Editing a minibinder against a Simiduia BLUF domain protein

The target is a BLUF domain-containing protein from Simiduia.

Target sequence: MPRLLMYTSDACALMEQDPQQMAAGLADIERTAKQRNAELDVCGVLIVDQGHFVQILEGSTRAIDALMNSILADNRHKNVNILMDEPIAAKSFKDWNMDVFLLDDHPDLPGEEIGHFRDAYLANEKPNGVELGRWIKRLIAHPDIRFRGNQ

Starting binder sequence: DEKLFALAIMLIEIAKRYKRNRRRGLFRGRRGRFNREQARLFARIVRRILKRLGISDADEIAEEVYDMLIN

Backbone model:
């Protein structure tokens, strides 16, 4: 019943050329998307990296189709390319209203905060970057291993 | 950050799903594939998230994600 839509796009020229316009445009996108997604029962995330947008949306077919029309008409980005649009068994982002992740050129290493999350998530292992990496590699290699949100 | 970990896992699962669907050749309204630029962007995003999570194998994992998208 729910559908997953994933697309890439590029920030419009005005936003690309002016950091203040980029910040203002992203804030406006986040505000309006949170309102609309809540009304449509859509979950989503927007990832921004060096002027490139990757957006992932999950919702009913009707909601996704309505959002698609708005996305294609939105002049805050260009070069929309749909990479996935398909039914899914269950939402993966059900607790996400529209979170925006801004990635920079100098990634942070927030080990203490992430260590807390790793402990809660990998209950029987001593969490560190090596062990998490091994777990993630096993996930990539095994088609039936899935993320589990709780113990 | 719990959401960052969940995002990394979901992006990896999306790449696995894309690889499976590519074998079926099915995209809505498009016949294309991830081009190299799009695959590099997706893999770079995964790499950056994993580095923020302190995962030492971030580069290797990102390369595997890239390969899933390109073949």
């Amino acid at each position: 019943m729910p559908r997953l839509l994933m697309y890439t796009s590029d920030a419009c020229a005005l936003m690309e050329q002016d950091p203040q316009q980029m910040a203002a445009g992203l804030a406006d996108i986040e505000r309006t998307a949170k309102q609309r997604n809540a009304e449509l029962d859509v979950c989503g995330v927007l990832i921004v990296d060096q002027g490139h947008f990757v957006q992932i949306l999950e919702g009913s077919t009707r909601a996704i189709d309505a959002l698609m029309n708005s996305i294609l008409a939105d002049n805050r980005h260009k070069n929309v390319n749909i990479l996935m649009d398909e039914p899914i068994a269950a939402k993966s982002f059900k607790d996400w209203n529209m979170d925006v992740f801004l990635l920079d050129d100098h990634p942070d290493l927030p080990g203490e905060e992430i260590g807390h999350f790793r402990d809660a998530y990998l209950a029987n292992e001593k969490p560190n970057g090596v062990e998490l990496g091994r777990w993630i590699k096993r996930l990539i290699a095994h088609p039936d291993i899935r993320f589990r949100g709780n113990q | 950050d719990e959401k960052l970990f969940a995002l990394a896992i979901m992006l990896i699962e999306i790449a696995k799903r894309y690889k499976r669907n590519r074998r079926r050749g099915l995209f809505r309204g498009r016949r294309g594939r991830f081009n190299r630029e799009q695959a590099r962007l997706f893999a770079r995003i995964v790499r950056r998230i994993l580095k923020r999570l302190g995962i030492s194998d971030a580069d290797e994992i990102a390369e595997e994600v890239y390969d899933m998208l390109i073949n």

All the structures and effects on binding described here come from computational prediction, not from laboratory measurement.

Does I14L, in the binder's first helix, weaken the interaction with the target? No, the predicted interaction is essentially unaffected. I14 rests against target M6, I56 and M84, and leucine keeps I56 and M84 while trading M6 for target L4. This hydrophobic patch seems to accept either isomer. The starting binder remains the working design.

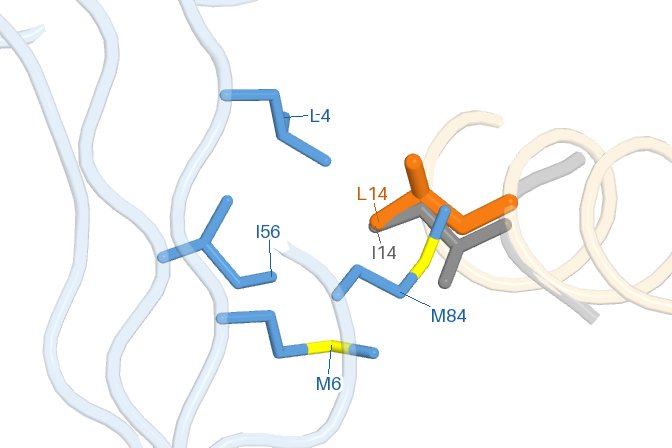
I14L beside target L4, M6, I56 and M84, with the old side chain gray, the new one orange and target residues blue. In every panel, a dashed line is a polar contact in that particular model; the description keeps to bonds found in a majority of the models.

How does S56D alter the way the binder recognises the target? Predicted recognition is about the same. This loop serine only grazes target G129 and V130. Aspartate lies against V130 but gains no partner for its charge, and the edit is not kept.

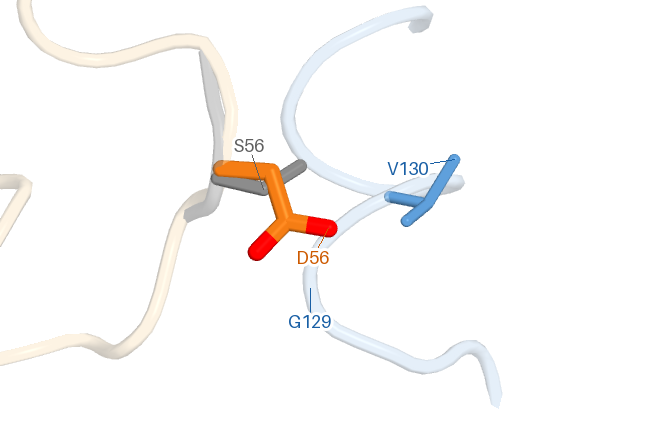
S56D near target G129 and V130.

Does the I14F variant bind more tightly than the working design? No, it is predicted to bind less tightly, and the model cannot place it reliably. Since leucine is tolerated here, the aromatic ring is probably too bulky or rigid for the space among target M6, I56 and M84. I14 stays.

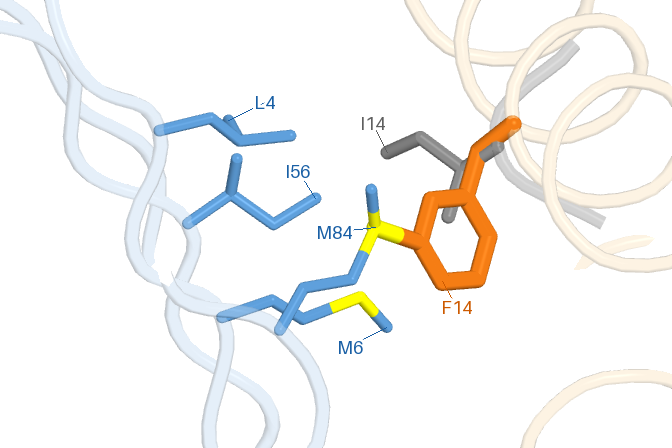
I14F with target L4, M6, I56 and M84.

Does N21T weaken the interaction? No, the computed interaction hardly changes. N21, in the loop after the first helix, forms a hydrogen bond with target E86, which threonine only brushes. That bond appears dispensable, but with nothing gained the working design keeps N21.

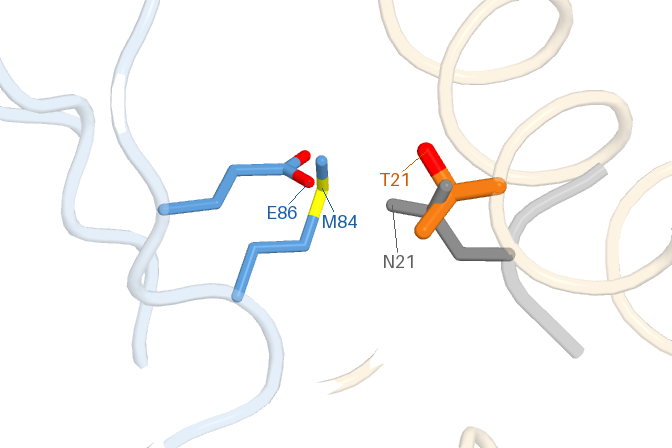
N21T near target M84 and E86.

How does E13M affect recognition? Predicted recognition worsens, and the binder's position becomes uncertain. From the first helix, E13 makes a hydrogen bond to the backbone of target F147. Methionine is similar in length but a poor hydrogen-bond partner, which may account for the loss. The edit is dropped.

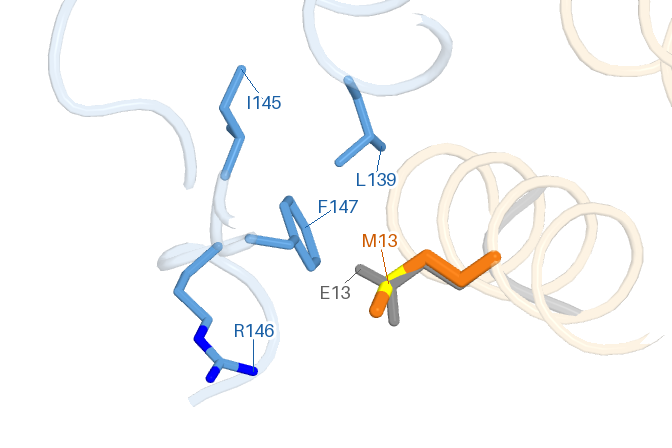
E13M with target L139, I145, R146 and F147.

Does the Y18F/R30L/L41N/R52I variant bind more tightly than the working design? No, binding is expected to be looser, and no dependable pose emerges. Binder Y18 and R30 hardly meet the target. In the second helix, however, L41 lies on target H52 and V54, while R52 hydrogen-bonds to the backbone of target L102 and touches D108. Asparagine makes a hydrophobic contact polar, and isoleucine cannot donate a side-chain hydrogen bond. Either could hurt, and the whole set is discarded.

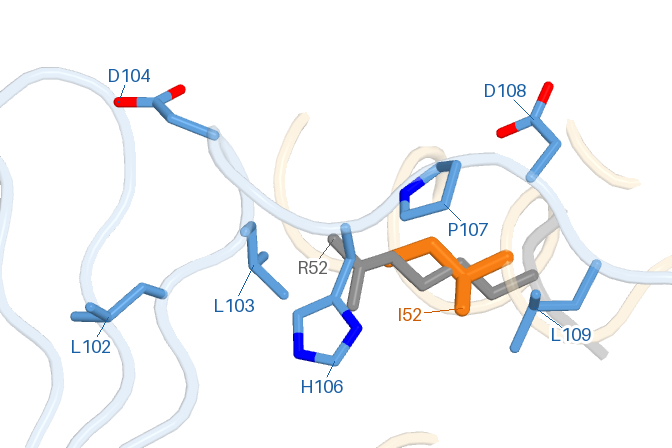
R52I beside the target stretch that includes L102, L103, D104 and D108.

Does F34L weaken the interaction? Yes, the predicted interaction weakens, and the complex can no longer be modelled with confidence. F34 reaches from the binder's long loop onto target M6 and L83. Leucine is also hydrophobic, so the ring's size or flat shape is likely what this spot needs. F34 stays.

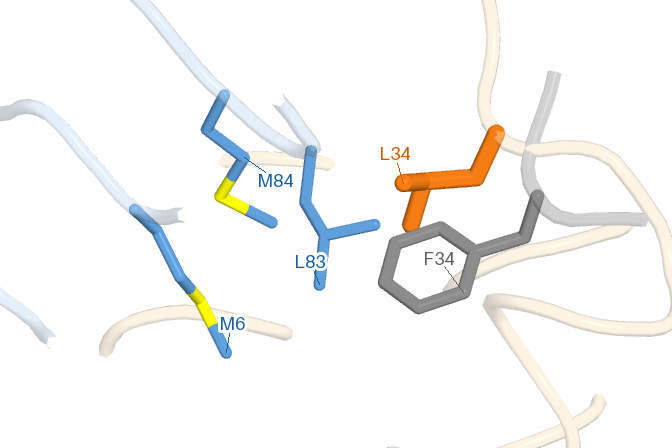
F34L with target M6, L83 and M84.

How does D1S/E2L/K3E/I55N change recognition? Modelled recognition worsens, with no trustworthy pose. Binder D1 and E2 sit near target F117, and K3 lies against target W96 and F101 while forming a salt bridge with D99. Glutamate there would face a like charge, and I55N puts a polar group where the binder's loop covers target L132. Both are plausible causes, though neither is tested alone. None of these edits is kept.

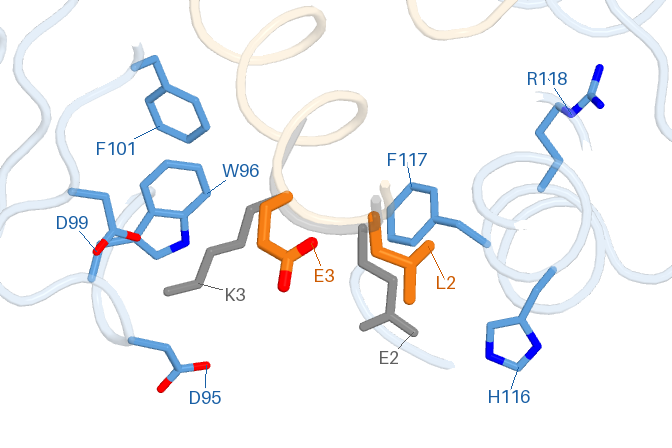
K3E and E2L, with the variant laid onto the earlier design's pose, near target W96, D99, F101 and F117.

Does the K3H/L41S/F42R/R52K variant bind more tightly than the working design? No, it is predicted to bind far less tightly and cannot be positioned reliably. Binder L41 and F42 cover target H52, V54 and M6, a surface that a small polar serine and a charged arginine probably suit badly. The other edits put at risk K3's salt bridge to target D99 and R52's bond to the target L102 backbone. The blame cannot be divided, and the working design stands.

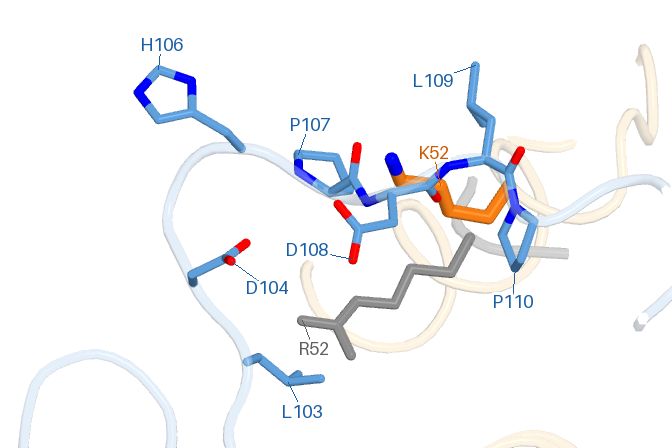
R52K, with the variant laid onto the earlier design's pose, near target L103, D104 and D108.

Does G32A weaken the interaction? No, the predicted interaction tightens greatly. Glycine in the long loop has no lasting contact with the target, whereas alanine settles against target I82 and M84. Binder F27 also gains target L5 and M68, and binder Y18 gains M84. The methyl group probably both fills a hydrophobic space and restrains a flexible loop, helping its neighbours to seat. This candidate becomes the working design.

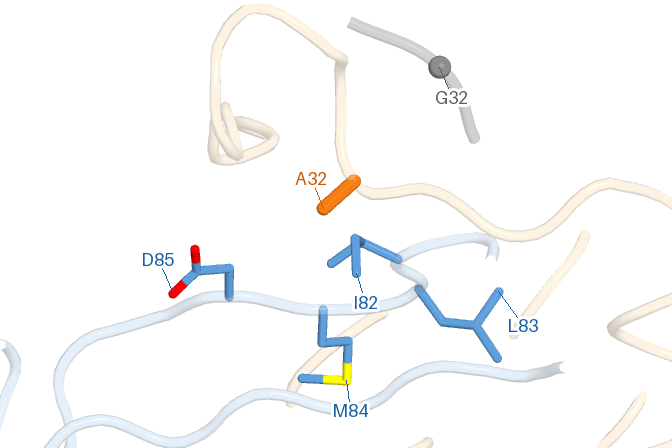
G32A, with the old binder laid onto the new pose, beside target I82, L83, M84 and D85.

How does A8L alter recognition? Predicted recognition worsens. A8, in the first helix, makes no regular contact with the target, and leucine only skims target I136. Meanwhile binder I9 loses I136, K16 shifts from target I140 to P143, and Q38 loses target T8. The added bulk may disturb how the helices sit while offering little in return. A8 stays.

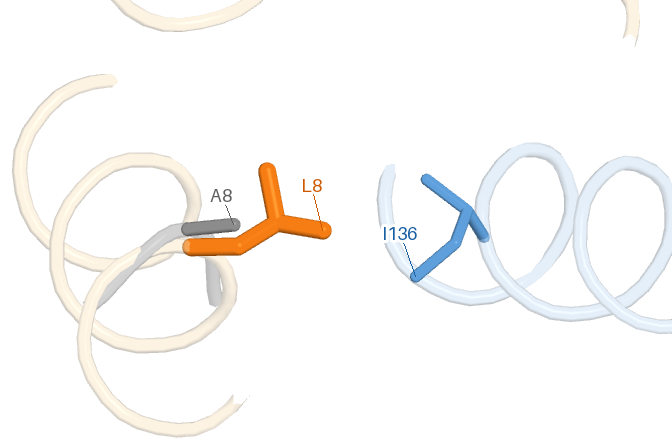
A8L near target I136.

Does the I14L/N21L/S56E/D57E variant bind more tightly than the working design? No, its computed binding is much weaker. Binder L14 keeps target L4 and I56 but lets go of M6 and M84, and L21 touches target E86 without the hydrogen bond. E56 finds no stable partner, while E57 meets target G133 and K137 without the former salt bridge to K137. Binder F27 also leaves target L5, M68 and I82. I14L alone was neutral before G32A, so the damage may come from the other edits, their combination or the newly seated loop. The candidate is set aside.

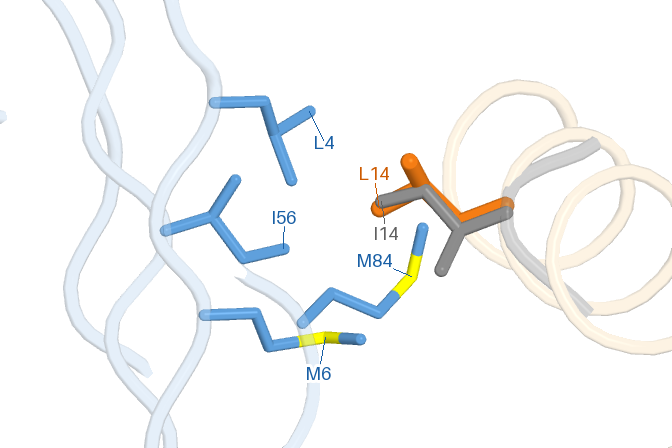
I14L within this combination, with target L4, M6, I56 and M84.

Does L7M/R20Y/F34I/R52Q weaken the interaction? Yes, the prediction is far weaker and gives no reliable pose. Binder L7 had rested on target I47, W96 and F101, F34 on M6, L83 and M84, and R52 on L103. R20Y removes a positive charge close to target R146, but any relief is outweighed. Given the F34L result, losing that ring is a reasonable suspect, though it is not isolated here. These edits are dropped.

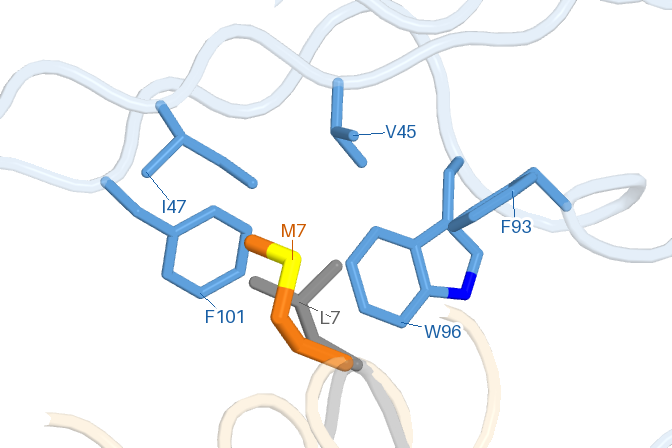
L7M, with the variant laid onto the earlier design's pose, among target V45, I47, F93, W96 and F101.

How does E2S/M10K/R48K/D57E affect recognition? Predicted recognition improves. Binder M10 lay on target S92 and F93, whereas K10 hydrogen-bonds to the S92 backbone and lies along F93 and W96. Lysine may suit this site because its hydrocarbon stem can cover the rings while its tip reaches a carbonyl. K48 keeps the salt bridge to target D49 but loses a bond to the L103 backbone. S2 gives up a faint contact with target F117, and E57 touches target G133 and K137 without the salt bridge. No edit can be credited alone, and all pass into the working design.

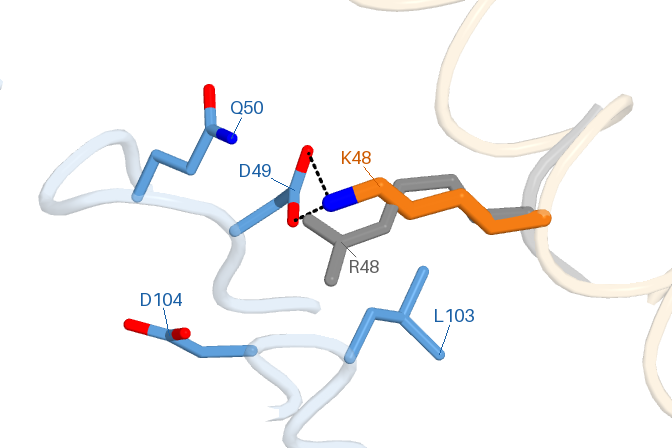
R48K with target D49, Q50, L103 and D104.

Does the I61A variant bind more tightly than the working design? Yes, it is predicted to bind more tightly. In the third helix, I61 lies against target I136, K137 and I140, and alanine retains only I140. Binder F5 and L50 now reach I136, although I9 loses it and K48 leaves target L103. The smaller side chain may let the binder's helices settle better around this target helix. I61A joins the working design.

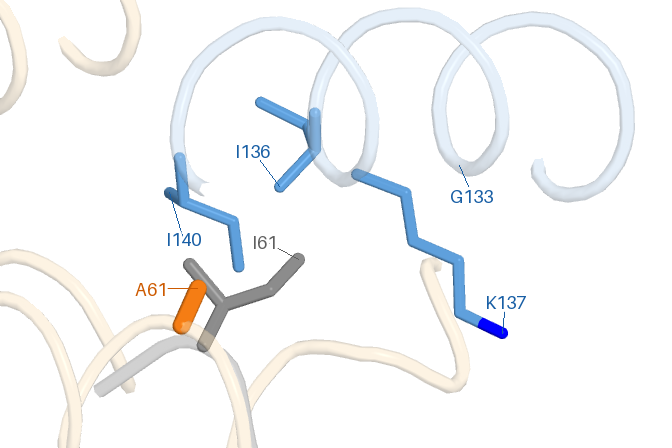
I61A beside target G133, I136, K137 and I140.

Does K10N/K16R/R24Q/M68L weaken the interaction? Yes, the modelled interaction weakens sharply and the binder shifts. N10 keeps the bond to the target S92 backbone and the contact with F93, but no longer reaches W96. R16 loses the hydrogen bonds that K16 made to the backbones of target L139 and H142. Binder positions 24 and 68 had little or no contact to lose. Binder F5 also leaves target L132, and F27 leaves target L5 and M68. The lysine replacements are the likelier causes, though the grouping prevents certainty, and nothing is carried forward.

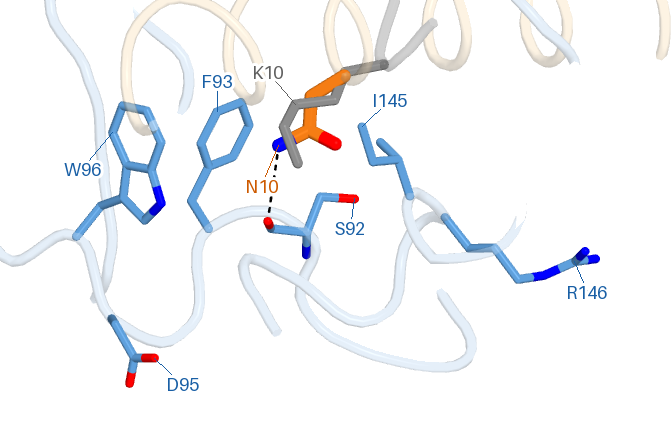
K10N near target S92, F93, D95 and W96.

How does L4E change recognition? Predicted recognition becomes much worse. Binder L4 lies against target F101 and E125, and its backbone hydrogen-bonds to E125. Glutamate keeps only F101, and binder A6 and A61 lose target W96 and I140 respectively. A negative charge between an aromatic ring and another glutamate is probably both poorly hydrated and repelled. L4 stays.

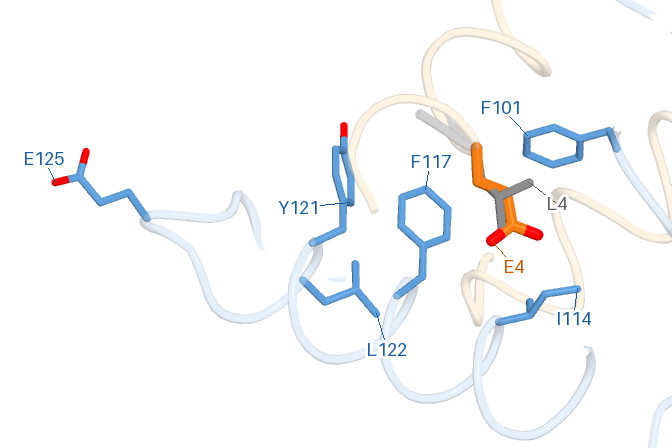
L4E with target F101, Y121, L122 and E125.

Does the L7A variant bind more tightly than the working design? No, it is expected to bind much less tightly. Binder L7 fills the space among target V45, I47, W96 and F101. Alanine still touches the rings but falls short of V45 and I47, likely leaving a cavity. Binder K10 finds new polar contacts while losing W96, and these do not compensate. The edit is not kept.

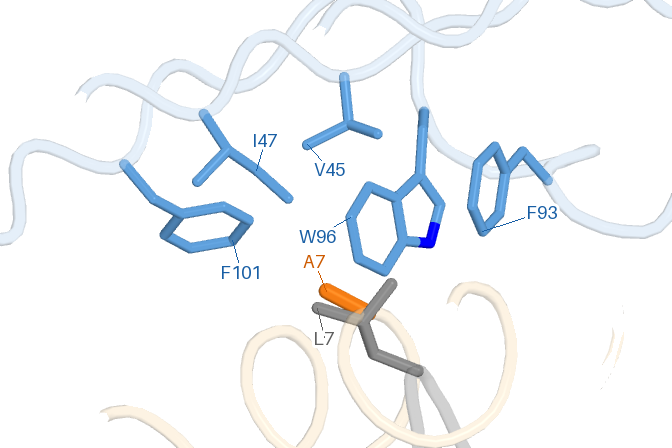
L7A among target V45, I47, F93, W96 and F101.

The best design overall is E2S/M10K/G32A/R48K/D57E/I61A, which is predicted to bind far better than the starting binder and has a confidently modelled interface.

Final binder sequence: DSKLFALAIKLIEIAKRYKRNRRRGLFRGRRARFNREQARLFARIVRKILKRLGISEADEAAEEVYDMLIN

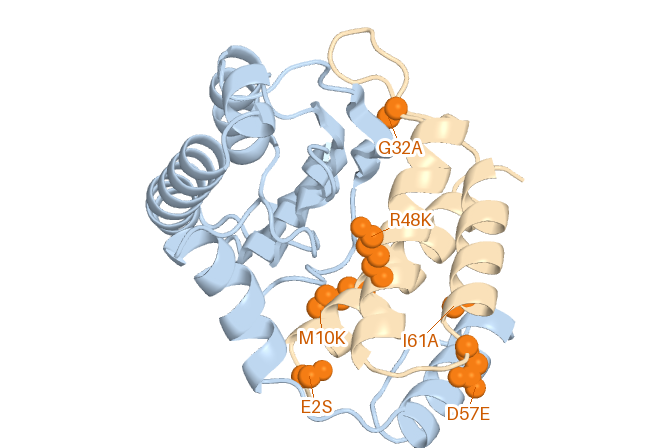
The whole final complex, with the target pale blue, the binder pale orange and side chains that differ from the start as orange spheres.

The predictions favor a binder that covers this target's hydrophobic surfaces with side chains of well-matched size. In the first helix, that means leucine at 4 against target F101, leucine at 7 reaching target V45 and I47, and an aliphatic residue at 14 over target I56 and M84. In the long loop, they favor alanine over glycine at 32 and an aromatic ring at 34, both meeting the target strand around L83, with binder F27 seated on target L5 and M68. Binder L41 and F42 also look worth keeping hydrophobic, though they were changed only in groups. Near target I136, small residues do better at binder positions 8 and 61.

Among polar residues, the predictions favor keeping E13. With less certainty, they favor lysines at 10 and 16, which bond to the target backbone, and a positive charge at 48 facing target D49. Binder positions 21 and 56 tolerate the single polar edits tried. The changes to avoid are an acid at 4, a truncated side chain at 7, a ring at 14, loss of the ring at 34 and added bulk at 8.